# Mutating a minibinder against a Sphingomonas S4 domain protein

The target is an RNA-binding S4 domain-containing protein from an unclassified Sphingomonas.

Target sequence: MRLDRYLHCIRLVKSRTLAQALIEGGHVRVDRKRVAKTSEDVRVGSIIALPLHGQVRVIEVLVLPLRRGPPAEARTCYAERIEPPQNANVSQQRLAD

Starting binder: MHMFKGMPESMKKEAAALADSMTEEEMLEYMRKYGKAARKSPEAMMFFNYVIARFYFGDDLPQ

The two are predicted to dock like this:
């Protein structure tokens, strides 16, 4: 599956244009290799590393989606391997506020 | 990269040494199993994240 399409389909980036810009800019690693070709092939078990919004993301590919589905479906396609920052950790608040 | 802003240089050096000592299989195990422990403090999380980032970006890790 094309790397640019994969990143878009799993909702890691908002647009395919942004995925292409990140890849062409040399910001993306697949299995520790810098990739510049937006059509680079991605397979199950690949480790993708990229910067997003001032943070590094490292994901493991679990599923190659056939489409850009809803967010719940997208989250099943990969495993996040870097712990998310605490400053925006609203998911753990449980309305304690 | 602002996620590592304020990380002590000694901590970066320790984290890089750990990452550089690992095989890919050891790193996969580290990522899959140590993430919960890293949530104990912002410092533990920063160290954990830097180890992984160093392994996958190498010398190209954004400063």
């Amino acid at each position: 599956m094309r790397l640019d399409r994969y990143l878009h389909c799993i909702r890691l980036v908002k647009s395919r244009t942004l995925a292409q810009a990140l890849i062409e800019g040399g910001h993306v690693r697949v299995d520790r290799k810098r990739v510049a070709k937006t059509s680079e092939d991605v397979r199950v078990g690949s480790i993708i590393a990229l910067p997003l919004h001032g943070q590094v993301r490292v994901i493991e590919v679990l599923v190659l989606p056939l489409r850009r589905g809803p967010p719940a479906e997208a989250r099943t396609c990969y495993a996040e391997r870097i712990e998310p920052p605490q400053n925006a950790n609203v998911s753990q608040q449980r309305l304690a506020d | 990269m602002h996620m590592f802003k304020g990380m002590p240089e000694s901590m970066k050096k320790e984290a890089a040494a750990l990452a550089d000592s690992m095989t890919e299989e050891e790193m996969l195990e580290y990522m899959r199993k140590y993430g919960k422990a890293a949530r104990k403090s912002p410092e533990a999380m920063m160290f954990f994240n830097y180890v992984i980032a160093r392994f996958y970006f190498g010398d190209d890790l954004p400063q």

All structures and binding effects here are computed rather than measured, and may be mistaken.

## Helices 2 and 3 against the target's strands and loops

What is the expected outcome of N49->L + F55->Y + Y56->R? In the starting baseline, binder N49 touches target I82 and hydrogen-bonds to the E83 backbone. F55 and Y56 lie against target R32, with Y56 also covering I47 and V58.

Result: Much weaker binding is predicted. The variant cannot be placed reliably on the target. A charge facing I47 and V58 may be costly, though no mutation is isolated.

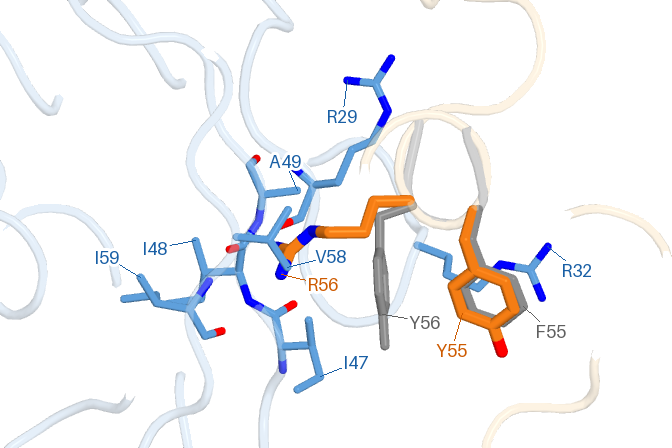
Y56->R and F55->Y overlaid on the baseline pose near target R32, I47 and V58, with old side chains gray, new ones orange and target residues blue. The close-ups each come from a single predicted structure, whose polar contacts are dashed; the discussion ignores those that don't recur across predictions.

What happens to binding with M3->F + R39->K + N49->G? Binder M3 bonds backbone to backbone with target G54 and touches Q55 and V56. R39 forms a salt bridge with target E83, whose backbone bonds to binder N49.

Result: It is predicted to weaken. K39 keeps the bridge, but F3 moves to target I82, P84 and P85, and G49 only grazes I82. The two lost hydrogen bonds are a plausible cause.

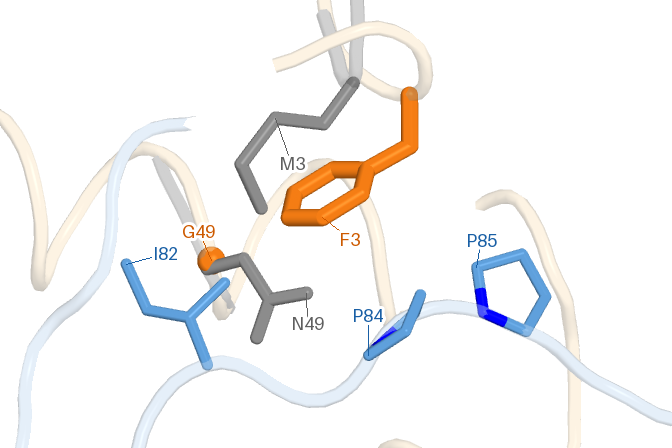
M3->F and N49->G near target I82, P84 and P85.

Would L28->F + K36->R + M45->F hurt binding? On helix 2, L28 just brushes target I47 and K36 has no lasting partner. On helix 3, M45 rests on target E83 and P85.

Result: No, it is predicted to help greatly, and this variant becomes the baseline. The binder shifts, setting F28 against target I47 and R81, R36 against E83, and F45 against Q55. Binder M31 also gains target V58 and I82. Fuller hydrophobic coverage likely helps, but the credit belongs to the set.

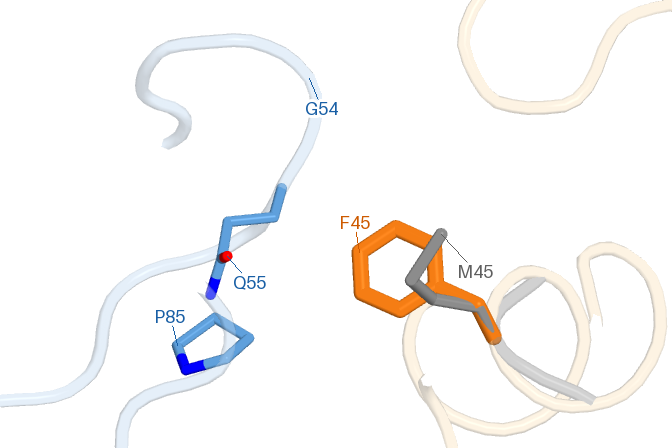
M45->F with target G54, Q55 and P85.

## Helix 3 and the binder's ends

Does L61->V give better predicted affinity than the baseline? L61, in the binder's tail, makes no consistent target contact.

Result: No, poorer predicted affinity. V61 makes none either. Binder R36 stops resting on target E83, but the contacts offer no clear explanation.

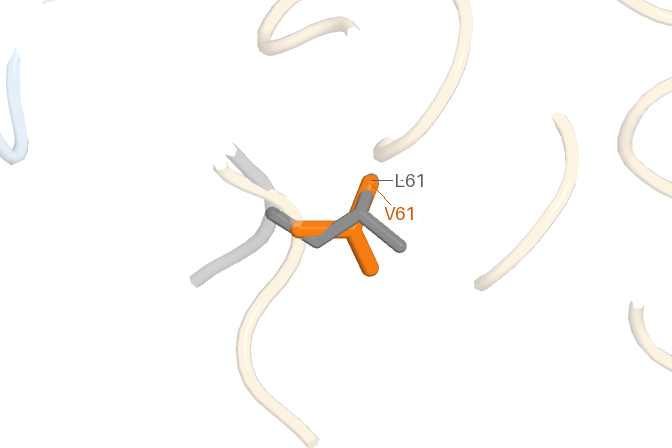
L61->V, with no target residue close enough to draw.

What should we expect from M1->Y + I52->A + A53->G? Binder M1 currently has no stable partner. I52 sits against target V56 and I82, and A53 grazes V56.

Result: Greatly diminished binding is expected. Y1 only skims target H27, A52 skims I82, and G53 skims V56. Binder M31 loses target V58 and its backbone bond to E83. Alanine may underfill the interface, and glycine may loosen the helix.

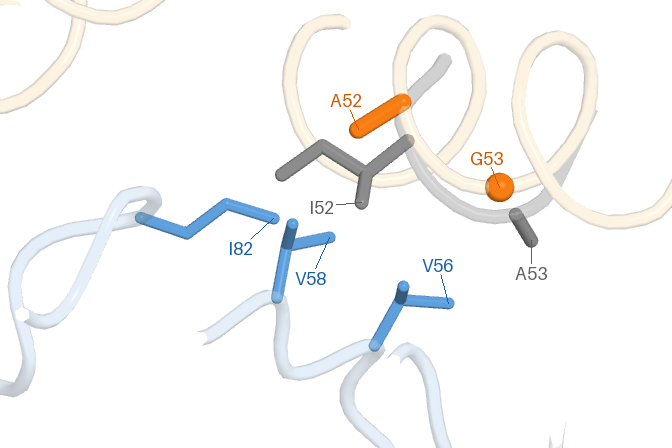
I52->A and A53->G beside target V56, V58 and I82.

What happens if we go with A44->G? This helix 3 alanine does not engage the target.

Result: Predicted binding is roughly unchanged, and the baseline keeps alanine. G44 also stays clear of the target, so the methyl group seems to matter little.

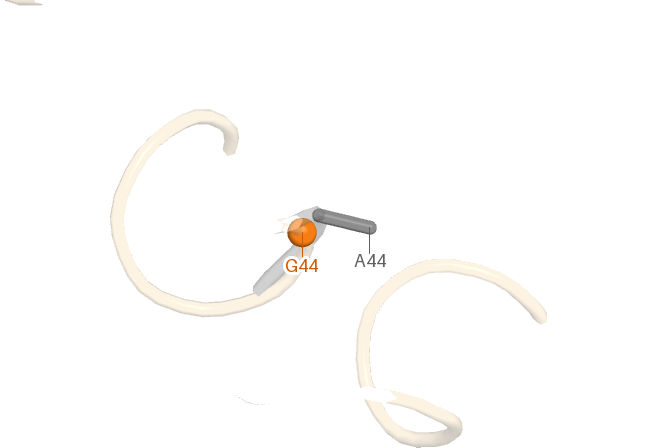
A44->G, with no target residue in drawing range.

## Target E83, R32 and the strands

Would R36->D + F55->E hurt how the binder sticks? Binder R36 leans on target E83. F55 lies against target R32 and hydrogen-bonds to it through its own backbone.

Result: Yes, it is predicted to hurt badly. D36 still meets target E83, putting like charges together. E55 gains a salt bridge to target R32 but loses the backbone bond. Repulsion or the missing ring could outweigh that bridge.

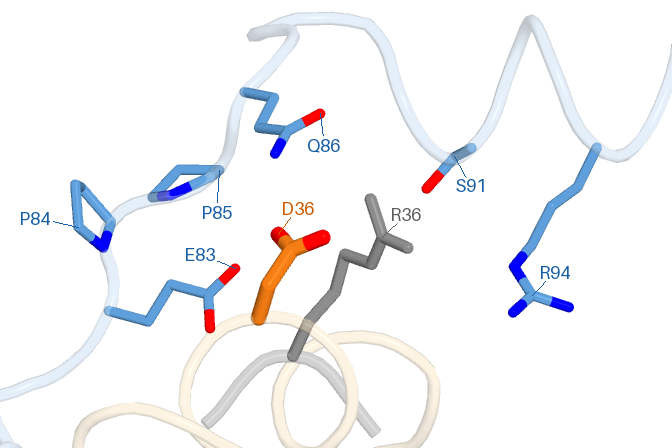
R36->D near target E83, P84, P85 and Q86.

Does I52->V improve on the baseline's computed affinity? The binder's isoleucine contacts target V56 and I82.

Result: Yes, computed affinity is better, making this the baseline. V52 keeps target V56 and releases I82, while binder R36 stops packing against target E83. A slightly smaller branched side chain may fit this space more comfortably.

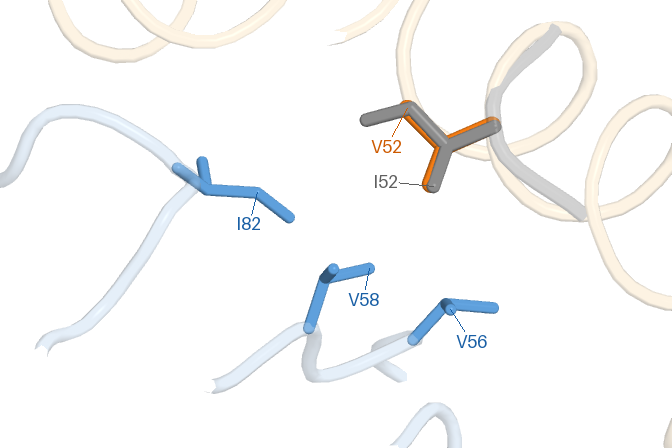
I52->V beside target V56, V58 and I82.

What is the expected outcome of R39->Y + F55->L + F57->L? Binder R39 now touches target P85, F55 holds target R32, and F57 nestles among target H27, R29, A49, L50 and V56.

Result: Far weaker binding is predicted. No dependable bound arrangement emerges. Leucines may be unable to replace the broad aromatic faces, although R39->Y could contribute.

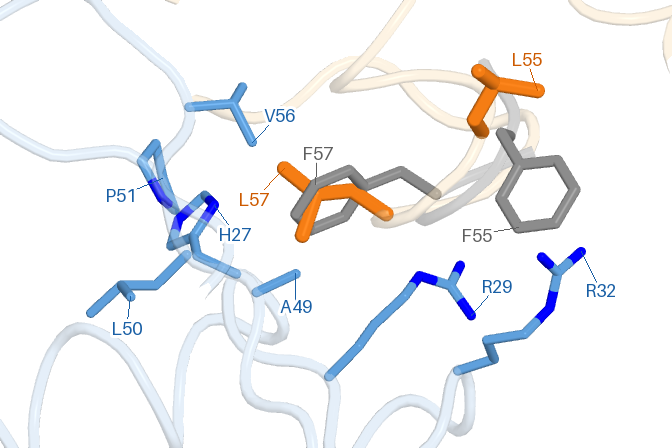
F57->L and F55->L near target H27, R29, R32, A49 and V56.

## Around target Q55 and V56

What happens to binding with R32->Q + F45->Y? The binder's R32 lightly touches target R81 and E83, while F45 rests on target Q55.

Result: It is predicted to weaken sharply. Q32 remains peripheral. Y45 hydrogen-bonds to target Q55, but binder N49 loses the bonds it makes in this baseline to the backbone of target G54 and V56. That looks like a poor trade.

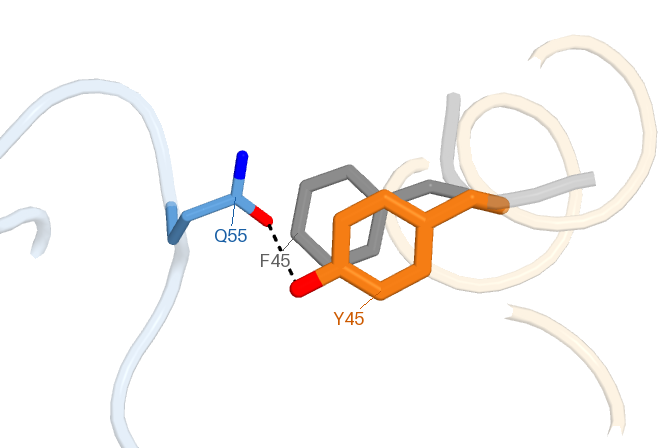
F45->Y beside target Q55.

Would V52->A hurt binding? The binder's valine sits against target V56.

Result: Yes, it is predicted to hurt. A52 still reaches V56, but binder M31 loses target V58, R81 and its backbone bond to E83. With valine favored over both isoleucine and alanine, an intermediate size seems to seat the neighboring helix best.

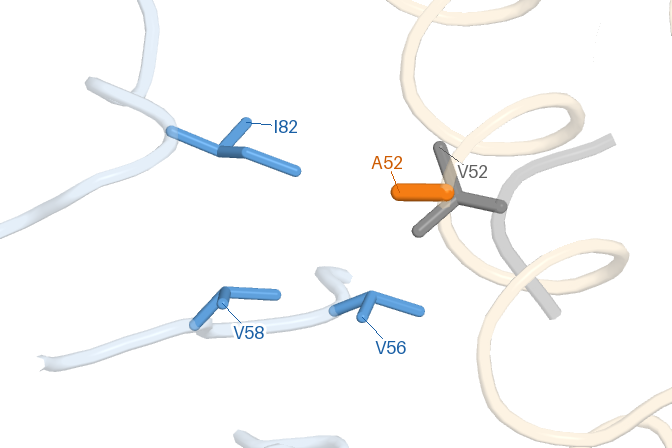
V52->A with target V56, V58 and I82.

Does F45->Y alone give better modelled affinity than the baseline? It adds a hydroxyl to the ring resting on target Q55.

Result: No, modelled affinity is poorer. Y45 again bonds to Q55 while binder N49 loses its bonds to target G54 and V56, tying that trade to the tyrosine. The larger drop earlier suggests R32->Q added harm that its contacts do not explain.

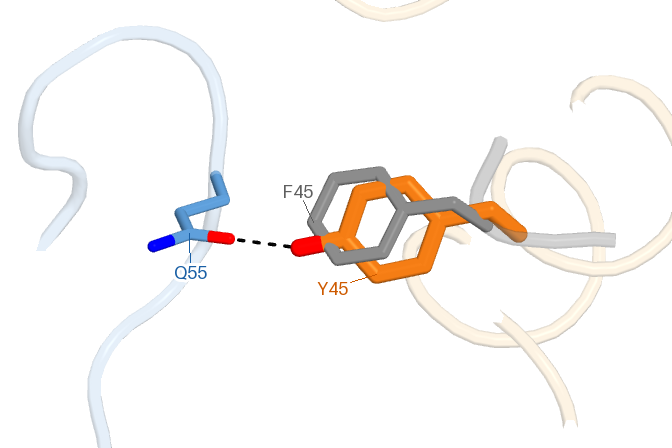
The single mutation F45->Y next to target Q55.

## The aromatic contacts and their surroundings

What should we expect from M31->F + F48->M + F57->W? Binder M31 touches target V58, R81 and I82 and pairs backbones with E83. F48 meets target I82, and F57 occupies the patch around target A49.

Result: Diminished binding is expected. W57 adds target P51 and a bond to the H27 backbone, but F31 retains only I82 and M48 disengages. Binder F55 also loses its bond to target R32. These losses apparently exceed the gains.

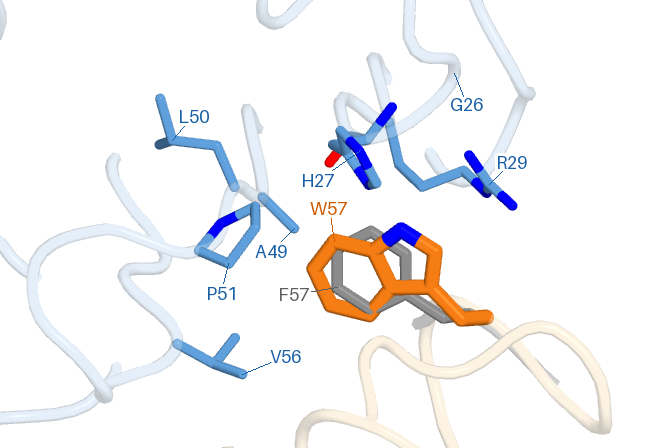
F57->W among target H27, R29, A49, L50, P51 and V56.

What happens if we go with R36->N + Y56->E + P62->V? Binder R36 pairs backbones with target E83 and touches P85 and Q86. Y56 covers target R32, A49 and V58, and P62 meets target P51.

Result: Predicted binding falls steeply, and the variant's placement is uncertain. As with arginine earlier, a charge at binder position 56 may suit that largely hydrophobic patch poorly, but neither was tried alone.

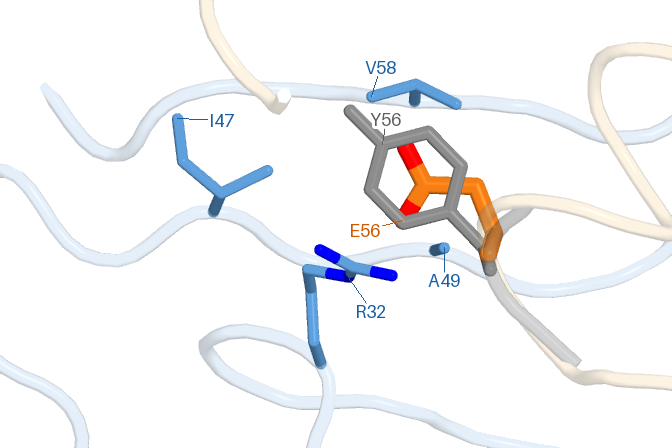
Y56->E overlaid on the baseline pose near target R32, I47, A49 and V58.

Would F48->I + F55->Y hurt how the binder sticks? F48 leans on target I82, and F55 on target R32.

Result: Yes, a large loss is predicted. Y55 keeps its contacts and adds a hydrogen bond to target R32, whereas I48 loses hold of I82. The missing ring at 48 is a plausible cause, though the hydroxyl may also cost something.

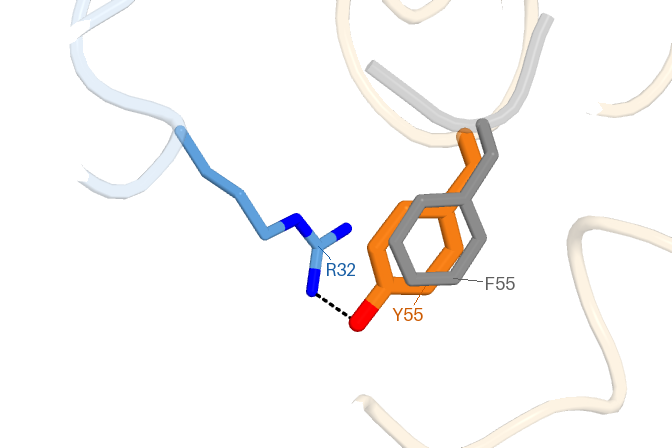
F55->Y beside target R32.

Does H2->K + Y34->N give better predicted affinity than the baseline? Neither H2, in the binder's opening loop, nor Y34, on helix 2, holds a lasting target contact.

Result: Yes, better predicted affinity, and both mutations are kept. Neither new residue engages the target, but binder R36 gains packing on target E83 and a bond to the P84 backbone. Those gains also accompanied the unfavorable F45->Y, so they do not fully explain the improvement.

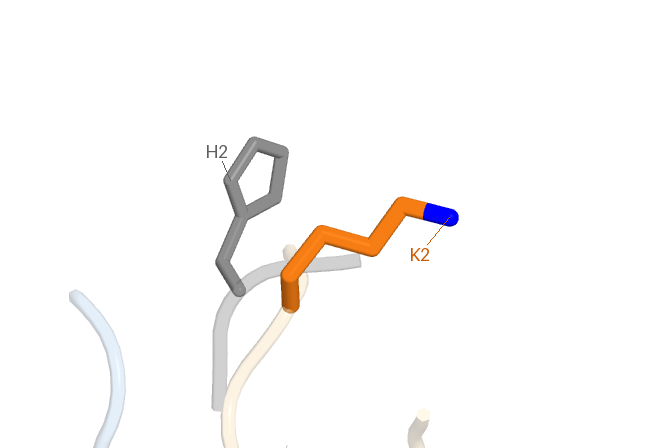
H2->K, with no target residue near enough to show.

## The whole interface

The best design carries H2->K + L28->F + Y34->N + K36->R + M45->F + I52->V and is predicted to bind far better than the start.

Final binder: MKMFKGMPESMKKEAAALADSMTEEEMFEYMRKNGRAARKSPEAFMFFNYVVARFYFGDDLPQ

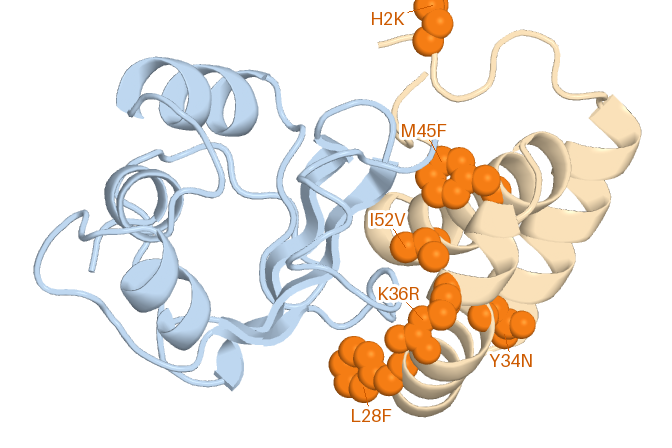
The final complex, with the target pale blue, the binder pale orange and side chains that differ from the start as orange spheres.

What does this target want from a binder? The predictions favor hydrophobic coverage of its strands and adjoining loops. On helix 2, that means F28 against target I47 and R81, and flexible M31 across V58, R81 and I82. On helix 3, it means aromatic rings: F45 on target Q55, F48 on I82, F55 on R32, and Y56 and F57 around A49. Valine is the preferred size at binder position 52.

The favored polar anchors are binder N49, bonding to the backbone of target G54 and V56, and binder R36, forming a salt bridge with target E83. Most of these preferences come from combined mutations, so the firmest are valine at 52 and phenylalanine over tyrosine at 45.

The predictions disfavor variants with a charge at binder position 56, an acid facing target E83, lost helix 3 rings, or valine in place of L61. They also caution against gaining a hydrogen bond or salt bridge at the expense of existing packing and backbone bonds.